# An antibody Fv against a 3-keto-disaccharide hydrolase domain

The binder covers a compact patch of loops and helices on a 3-keto-disaccharide hydrolase domain-containing protein from Bacteroidota. This surface mixes charged and nonpolar side chains with exposed backbone.

Target sequence: MLRYVMLTLSGIIGFAHICAAQELQAVNRTVSGDAVIHLNEAPGAGIAWIKNKQFANGTIEFDVKGKNVLQQSFVGIAFHGVNDSTYDAIYFRPFNFQVPEAGRRSHAVQYISLPANDWPFLREQYPGKYEHEVNPSTDPNKWFHVKIVVTDTEATAYLNGDRCLTVTLLSKQKNGMIGYWVGNNSGGDWKNLTIN

Starting Fv: VH: QVQLQQSGPRLVRPSQTLSLTCAISGDSVSSVKAAWNWIRQSPSRGLEWLGYTYYTYKWENDYAVSVKSRITVNPDTSRNQFTLQLNSVTPEDTALYYCARTLLTQGAFYWGQGTLVTVSS VL: QSALTQPASVSGSPGQSITISCTGTSSDIGGTNHVSWYQQHPDKAPKVLLYQVSKRPSGVSSRFSGSKSGNTASLTISGLQAEDQADYHCSSLAKGRGWVFGGGTKLTVL

Folding the sequences together gives this model.
């Protein structure tokens, strides 16, 4: 539950919304932190759903940090969630940001729509359409800023202001839960999440 | 401690296929942390990257535009080696051919000894 | 025609420092951290001196250093020694083209 505390100072300021700690529902992860949300590493995907928050269209922005460790840093956001197994996600693979091989680097940002459209199926059936490289100057061990613009039909992801992926949404649901997402054997850190 | 040992013919006739082999010791050709390159050197063009093969969840290749229509780089996991095939050679393909290992964490080439290949009648 | 431009030759005296430039475009030097330098003695394979602009592999002398500004990368060799006489090649990972090399620079130690 998002909690607002209205502070009024007579004659100067109408109110200040204190950034309340998000209430999160963890799936297959331990969630910790306050200003910086942390998800630990574990086998399988993990999610921290934001309780009492539904998302349809709009702009999602956040800072996220993974690490440059092969196959141990899948970090992003899940949205349009119906349940813990049915949702869309856009996530990043920091360990692919700066690799010299084009085939590895092209898998740096990914869209999925579970359960039917996971990365192996999308890569095989629609090569190059649901994943892309990012700006190769991006340091995989540092915070990076993500903006995701979601419309009725598309999602567009930006990394540090550079557009890196535009996809046609594959889910049937156009509204649903939103939360922090990690992949297999991955954890991560997030801050400054805004949803407009 | 990783070593690359090249082999193959030194003379190839025009229109034939140039075939070279690079044997690997101290690492696996299927390492997910490496890529396996061919590079050539000639007086007229200097050093020229030709292409590579590497393993992710499947075998992948990329080739330089200048040779893309004629080149194949293949792994051989049973012999722990990789090969170059360059089709339809001309005297312009006369060069010193190197195989090279790239580590994904560095992006640097670690070179074999080189094989001078002459293309002539 | 090399994708990256290096001076054809440079020279220096023992004990001096010299710098070899490698100039490209935003798509080959400016936009990548994958710039590397190789030393090649006559009849020998190239040997890596630097990778990712300025990083040295184990066993490479700290006399070799590197930098990048805009579309130009630089190799600096300090305290020149006779054995530094060799050809020097720069390389970069060019967007959409793979690896490219400079034309090489012959260093003469006088």
């Amino acid at each position: 539950m998002l909690r607002y505390v209205m502070l009024t100072l007579s004659g100067i300021i109408g109110f200040a919304h204190i950034c309340a700690a998000q209430e999160l529902q963890a799936v297959n992860r331990t969630v910790s932190g306050d200003a910086v949300i942390h998800l630990n590493e574990a086998p399988g995907a993990g999610i921290a759903w934001i309780k009492n928050k539904q998302f349809a269209n709009g702009t999602i922005e956040f800072d996220v940090k993974g690490k440059n460790v092969l196959q141990q840093s899948f970090v992003g956001i899940a949205f349009h969630g119906v349940n813990d197994s049915t949702y869309d996600a856009i996530y990043f693979r920091p360990f692919n940001f700066q690799v010299p091989e084009a085939g590895r680097r092209s898998h740096a940002v990914q869209y999925i729509s579970l359960p039917a459209n996971d990365w192996p199926f999308l890569r095989e059936q629609y090569p190059g359409k649901y994943e892309h490289e990012v700006n190769p100057s991006t340091d995989p061990n540092k915070w990076f800023h993500v903006k995701i613009v979601v419309t009725d039909t598309e999602a567009t992801a930006y990394l540090n202001g550079d557009r890196c992926l535009t996809v046609t949404l594959l889910s049937k649901q156009k509204n649903g839960m939103i939360g922090y997402w990690v992949g297999n054997n991955s954890g991560g850190d997030w801050k400054n999440l805004t949803i407009n | 401690q990783v070593q690359l040992q090249q082999s193959g013919p030194r003379l190839v006739r025009p229109s034939q296929t140039l075939s070279l082999t690079c044997a690997i010791s101290g690492d696996s050709v299927s390492s997910v942390k490496a890529a396996w390159n061919w590079i050539r050197q000639s007086p007229s063009r200097g050093l020229e990257w030709l292409g590579y093969t590497y393993y992710t969840y499947k075998w992948e290749n990329d080739y330089a535009v200048s040779v893309k229509s004629r080149i194949t780089v293949n792994p051989d996991t049973s012999r722990n080696q990789f090969t170059l095939q360059l089709n339809s050679v001309t005297p312009e393909d006369t060069a010193l051919y190197y195989c090279a290992r790239t580590l994904l964490t560095q992006g640097a080439f670690y070179w074999g000894q080189g094989t001078l290949v002459t293309v002539s009648s | 025609q090399s994708a990256l431009t290096q001076p054809a030759s440079v020279s220096g005296s023992p004990g001096q420092s010299i710098t070899i430039s490698c100039t490209g475009t935003s798509s080959d030097i400016g936009g990548t951290n994958h710039v590397s330098w190789y030393q090649q003695h006559p009849d020998k394979a190239p040997k890596v001196l630097l990778y990712q602009v300025s990083k040295r592999p184990s066993g490479v002398s700290s006399r070799f250093s590197g930098s990048k500004s805009g579309n130009t990368a630089s190799l600096t060799i300090s305290g020149l020694q006779a054995e530094d006489q060799a050809d020097y090649h720069c390389s970069s990972l060019a967007k959409g083209r793979g690896w490219v090399f400079g034309g090489g620079t012959k260093l003469t130690v006088l």

The center of the patch runs from a loop, Gln98 to Glu101, into a helix carrying Gly103 and Arg104, with Leu70, Gln71, Trp119 and Arg123 nearby. Binder residues are marked VH or VL, unmarked residues belong to the target, and numbering is sequential along each chain. Every structure and binding effect described here is computed, not measured. Each design makes one change to the template, the best design so far.

## CDR-H2 and CDR-H1

The first design puts VH Tyr57Asp into the starting Fv, where the tyrosine lies against Arg123. Predicted binding is stronger, and this design becomes the template. The aspartate forms a salt bridge with Arg123, suggesting that a negative charge suits this arginine better than an aromatic ring does.

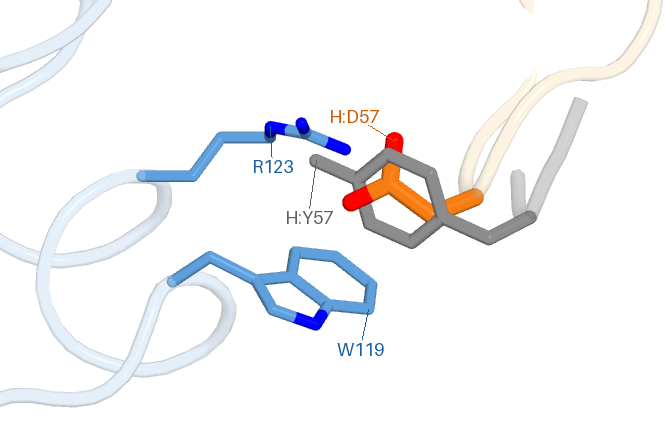
VH Tyr57Asp is shown with the old side chain in gray, the new one in orange, and target residues Trp119 and Arg123 in blue. The close-ups each come from a single predicted structure, whose polar contacts are dashed; some don't hold up in repeat predictions, and the text doesn't count them.

In CDR-H1, VH Val32Ile enlarges a residue that touches Leu70 and hydrogen bonds to Arg104 through its backbone. The change is predicted to improve binding and is carried forward. Isoleucine keeps both interactions, while VH Thr56 loses contact with Arg104. The fit near Leu70 may be better, but the contacts do not explain the gain.

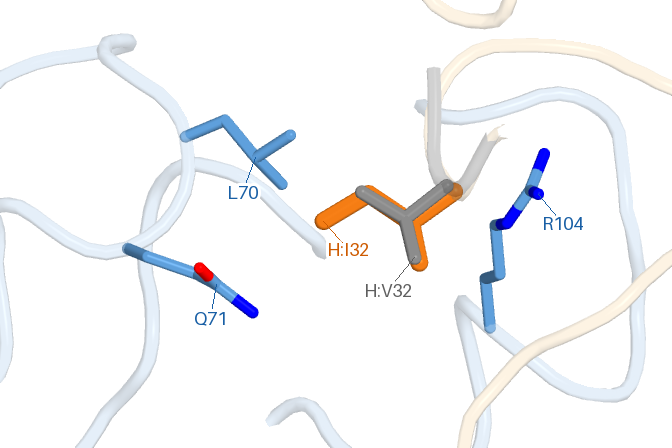
VH Val32Ile is shown with target residues Leu70, Gln71 and Arg104.

Next door, VH Lys33Val replaces a lysine that also rests on Leu70. Predicted affinity is about the same, so the template keeps lysine. Valine only grazes Leu70 and Arg104, and VH Thr56 regains its contact with Arg104. The positive charge seems to matter little here.

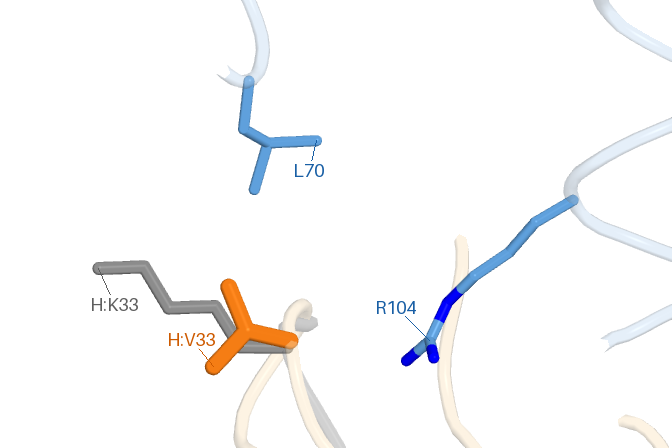
VH Lys33Val appears beside the target's Leu70 and Arg104.

VH Ile32Leu moves the branch point of the side chain that meets Leu70. Predicted binding is essentially unchanged, and isoleucine stays. Leucine retains the backbone hydrogen bond to Arg104 but gives up Leu70, and VH Leu104 loses contact with the target's Arg104. Neither lost contact appears essential.

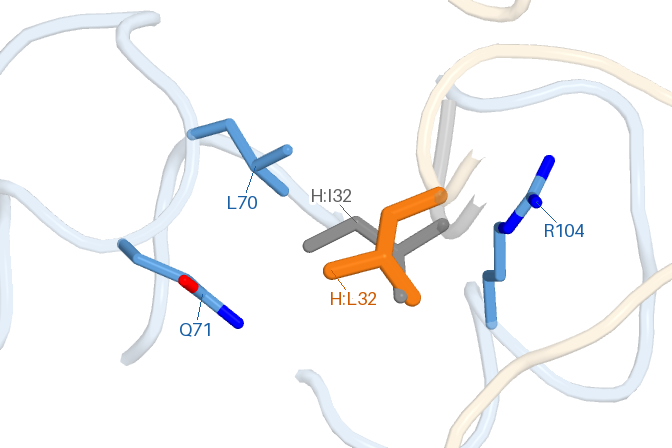
VH Ile32Leu is drawn with target residues Leu70, Gln71 and Arg104.

VH Asp57Gln removes the charge from a residue that, in the current template, leans on Trp119 and pairs with Arg123. Predicted affinity is lower, so aspartate remains. Glutamine still reaches Trp119 and hydrogen bonds to Arg123, which points to the missing salt bridge as the likely cost.

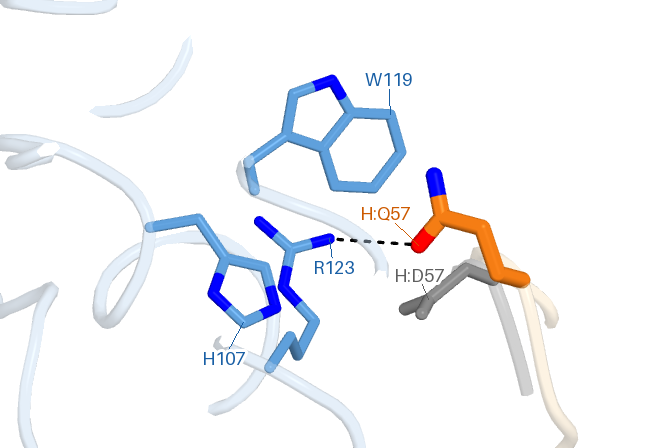
VH Asp57Gln is shown among the target's His107, Trp119 and Arg123.

## Around the target's central loop

In CDR-H3, VH Gly107Met adds a long side chain where glycine just brushes Pro100. Predicted binding is far weaker, and the change is dropped. The Fv cannot be placed reliably on the target, so there are no new contacts to interpret. Methionine may crowd the interface, or the CDR may need glycine's backbone freedom.

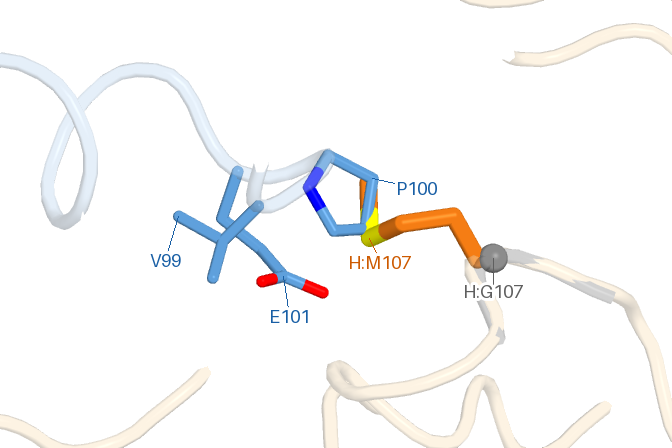
VH Gly107Met is laid onto the template's pose, with target residues Val99, Pro100 and Glu101.

VH Leu104Thr puts a smaller, polar residue in place of a leucine that contacts the target's Val99 and Arg104. This is expected to help, and threonine joins the template. It keeps Val99, adds contact with Glu101, and hydrogen bonds to both Glu101 and Arg104. A hydroxyl probably serves these charged neighbors better than pure hydrocarbon, while the methyl group can still offer nonpolar contact.

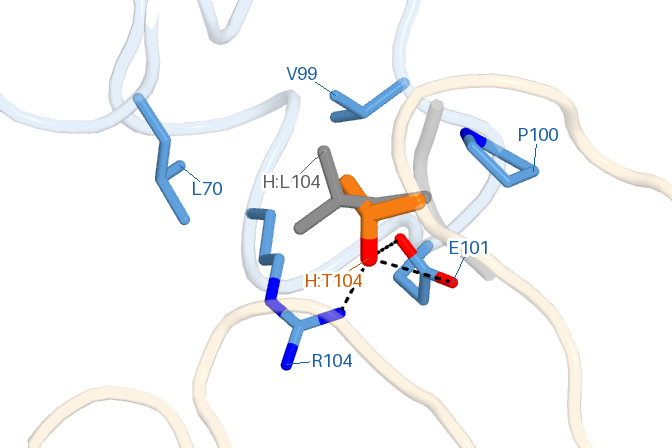
VH Leu104Thr is shown with the target's Leu70, Val99, Pro100, Glu101 and Arg104.

VH Ala35Lys brings a positive charge to a position where alanine sits against Glu101. The change is predicted to impair binding severely, and alanine is retained. No dependable model of the complex emerges. Although lysine could in principle pair with glutamate, it probably cannot fit where a methyl group already reaches the target.

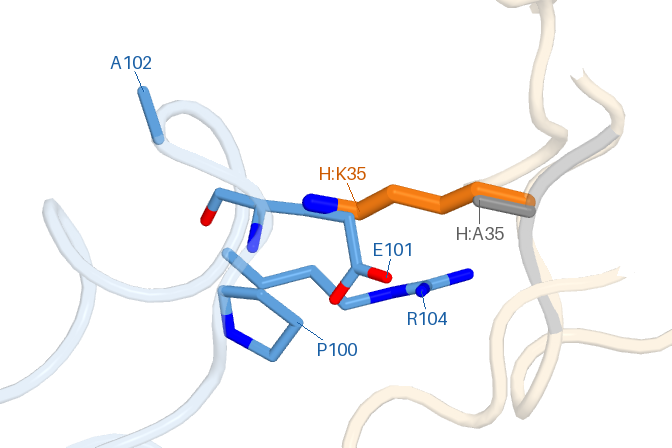
VH Ala35Lys is overlaid on the template's pose beside target residues Pro100, Glu101, Ala102 and Arg104.

In CDR-L1, VL His34Ile replaces a histidine that lies against Pro100 and hydrogen bonds to the backbone of Gln98. Predicted binding is weaker, leaving the template as it is. Isoleucine preserves the proline contact, but its side chain cannot hydrogen bond, and VL Asn33 also loses its bond to Gln98. These polar losses likely account for the decline.

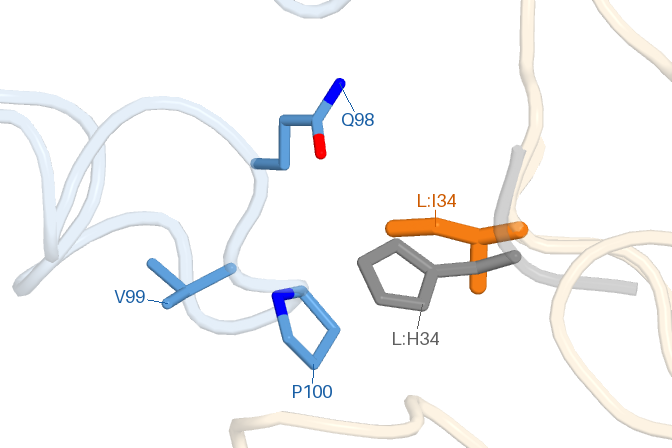
VL His34Ile appears with target residues Gln98, Val99 and Pro100.

## CDR-H1 and CDR-H2 near Arg104

VH Ser31Glu places an acid where serine makes only glancing contact with Arg104. The change is expected to hurt and is not kept. Glutamate finds no lasting partner on the target, and VH Thr104 loses its hydrogen bond to Arg104. The new charge may disturb the arginine's existing arrangement without supplying a salt bridge in return.

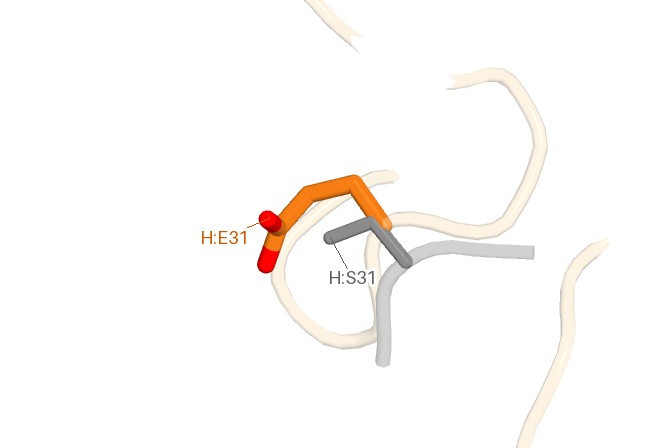
VH Ser31Glu is shown with no target residue close enough to draw.

VH Tyr54Gly removes a side chain that spans Glu101, Gly103 and Arg104 and hydrogen bonds to the Gly103 backbone. Predicted affinity is lower, so tyrosine stays. Glycine scarcely reaches Arg104. VH Asp57 gains packing against Arg123 and VH Glu60 against Gly103, but these apparently cannot replace the ring and its hydroxyl.

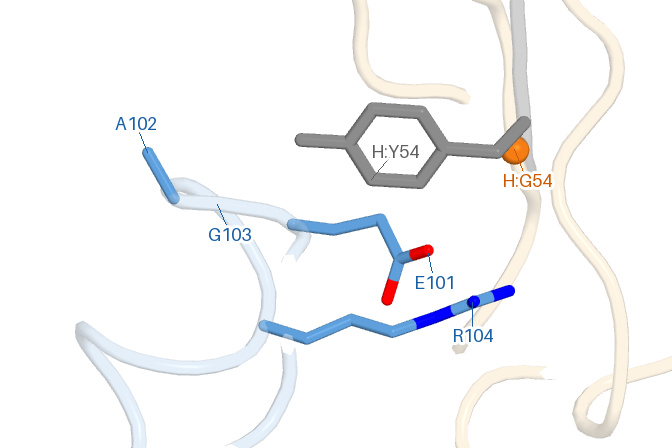
VH Tyr54Gly is drawn with the target's Glu101, Ala102, Gly103 and Arg104.

VH Tyr55Leu changes the adjacent tyrosine, which hydrogen bonds to Arg104 through its own backbone. Predicted binding holds level, and the template is unchanged. Leucine makes the same bond, consistent with an interaction that depends little on the side chain.

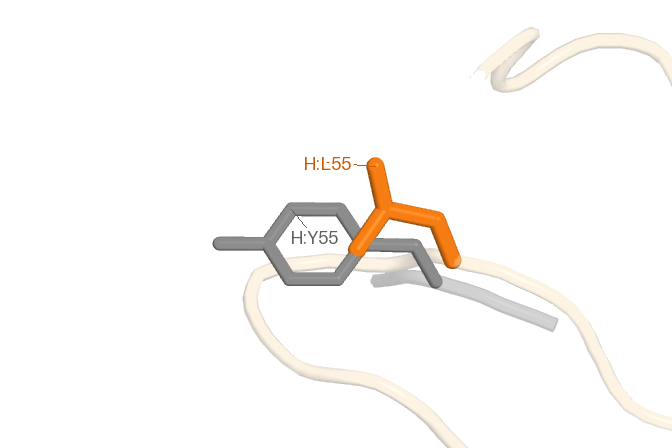
VH Tyr55Leu appears without target residues, as none is near enough to draw.

VH Ile32Pro introduces a rigid ring where the template's isoleucine touches Leu70 and Gln71 and makes a backbone hydrogen bond to Arg104. Predicted affinity is similar, and isoleucine is kept. Proline holds on to Leu70 and the backbone bond, though not Gln71. Arg104 gains a hydrogen bond with the VH Ser31 backbone and loses one with VH Thr104, shifts that may offset each other.

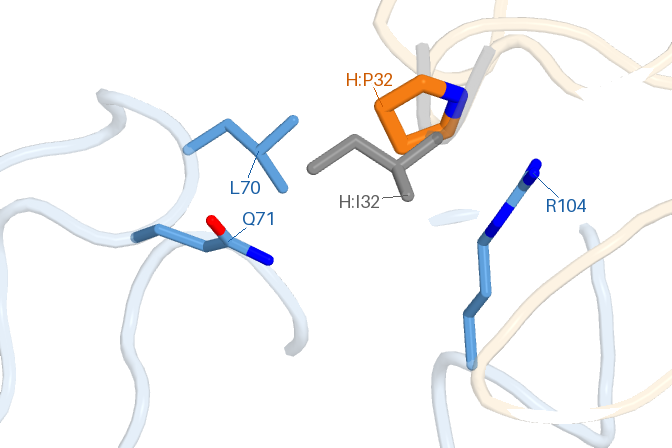
VH Ile32Pro is shown beside target residues Leu70, Gln71 and Arg104.

## Side chains facing the target's backbone

VL His34Ala trims the histidine that meets Pro100 and the Gln98 backbone down to a methyl group. Predicted binding is much weaker, and histidine remains. Alanine has no persistent contact with the target, and the bond from VL Asn33 to Gln98 disappears again. Isoleucine keeps Pro100 and costs less, so both packing and hydrogen bonding probably contribute here.

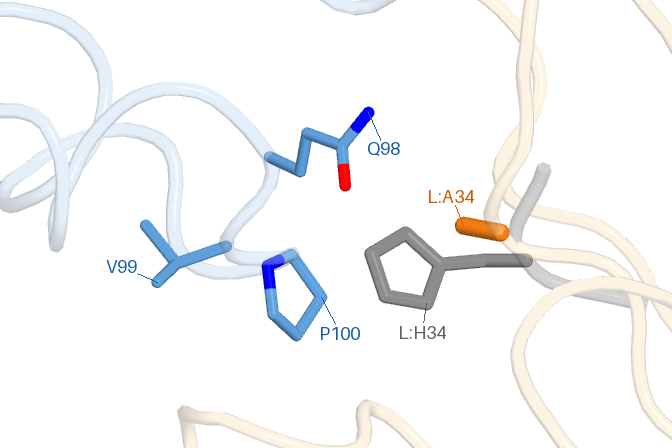
VL His34Ala is drawn with the target's Gln98, Val99 and Pro100.

VH Tyr54Val substitutes a short, branched side chain for the ring covering Glu101, Gly103 and Arg104. This is predicted to impair binding, so the template keeps tyrosine. Like glycine, valine only skims Arg104 and makes no hydrogen bond to Gly103. The position seems to need more reach than a small nonpolar group provides.

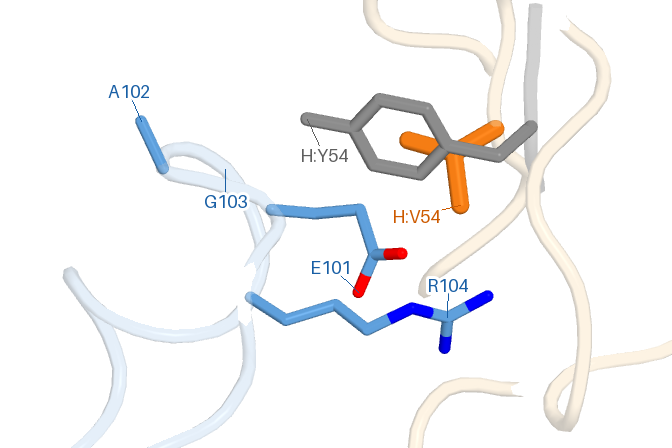
VH Tyr54Val appears with target residues Glu101, Ala102, Gly103 and Arg104.

## The whole interface

The best design of the series combines VH Val32Ile, VH Tyr57Asp and VH Leu104Thr. Its predicted binding is far stronger than that of the starting Fv, and its interface is modelled with confidence.

Final Fv: VH: QVQLQQSGPRLVRPSQTLSLTCAISGDSVSSIKAAWNWIRQSPSRGLEWLGYTYYTDKWENDYAVSVKSRITVNPDTSRNQFTLQLNSVTPEDTALYYCARTLTTQGAFYWGQGTLVTVSS VL: QSALTQPASVSGSPGQSITISCTGTSSDIGGTNHVSWYQQHPDKAPKVLLYQVSKRPSGVSSRFSGSKSGNTASLTISGLQAEDQADYHCSSLAKGRGWVFGGGTKLTVL

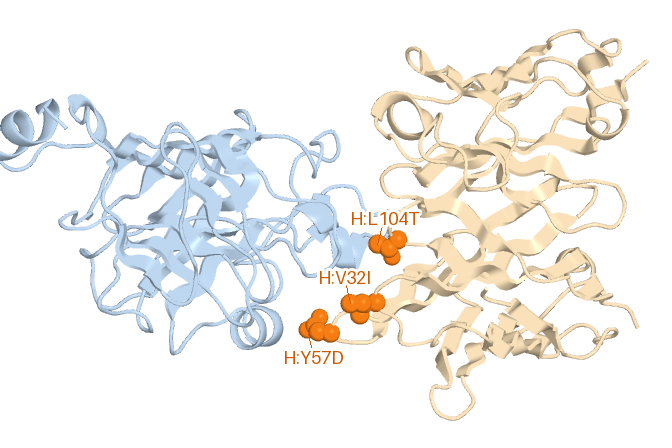
The final complex is shown with the target in pale blue, the binder in pale orange, and side chains that differ from the start as orange spheres.

The predictions favor a binder that gives this target's charged residues well-placed polar partners: an acid at VH 57 for Arg123, and a small hydroxyl-bearing residue at VH 104 for Glu101 and Arg104. They also favor rings that both cover the surface and hydrogen bond to its backbone, namely tyrosine at VH 54 over Gly103 and histidine at VL 34 beside Gln98 and Pro100. VL Leu93 and VL Trp99 also contact Pro100, though no design tests them.

Arg104 is further held by the backbone at VH 32, 34 and 55. Isoleucine is preferred to valine at VH 32, with leucine and proline about as good as isoleucine, and VH 33 and VH 55 each tolerate the one substitution tried.

The predictions argue against long side chains at VH Ala35 and VH Gly107, against replacing VH Tyr54 or VL His34 with aliphatic or very small residues, and against neutralizing VH Asp57. Nor do they reward a charge simply for lying near its opposite, as glutamate at VH 31 and lysine at VH 35 show. An added charge appears useful only where it has the room and direction to reach its partner.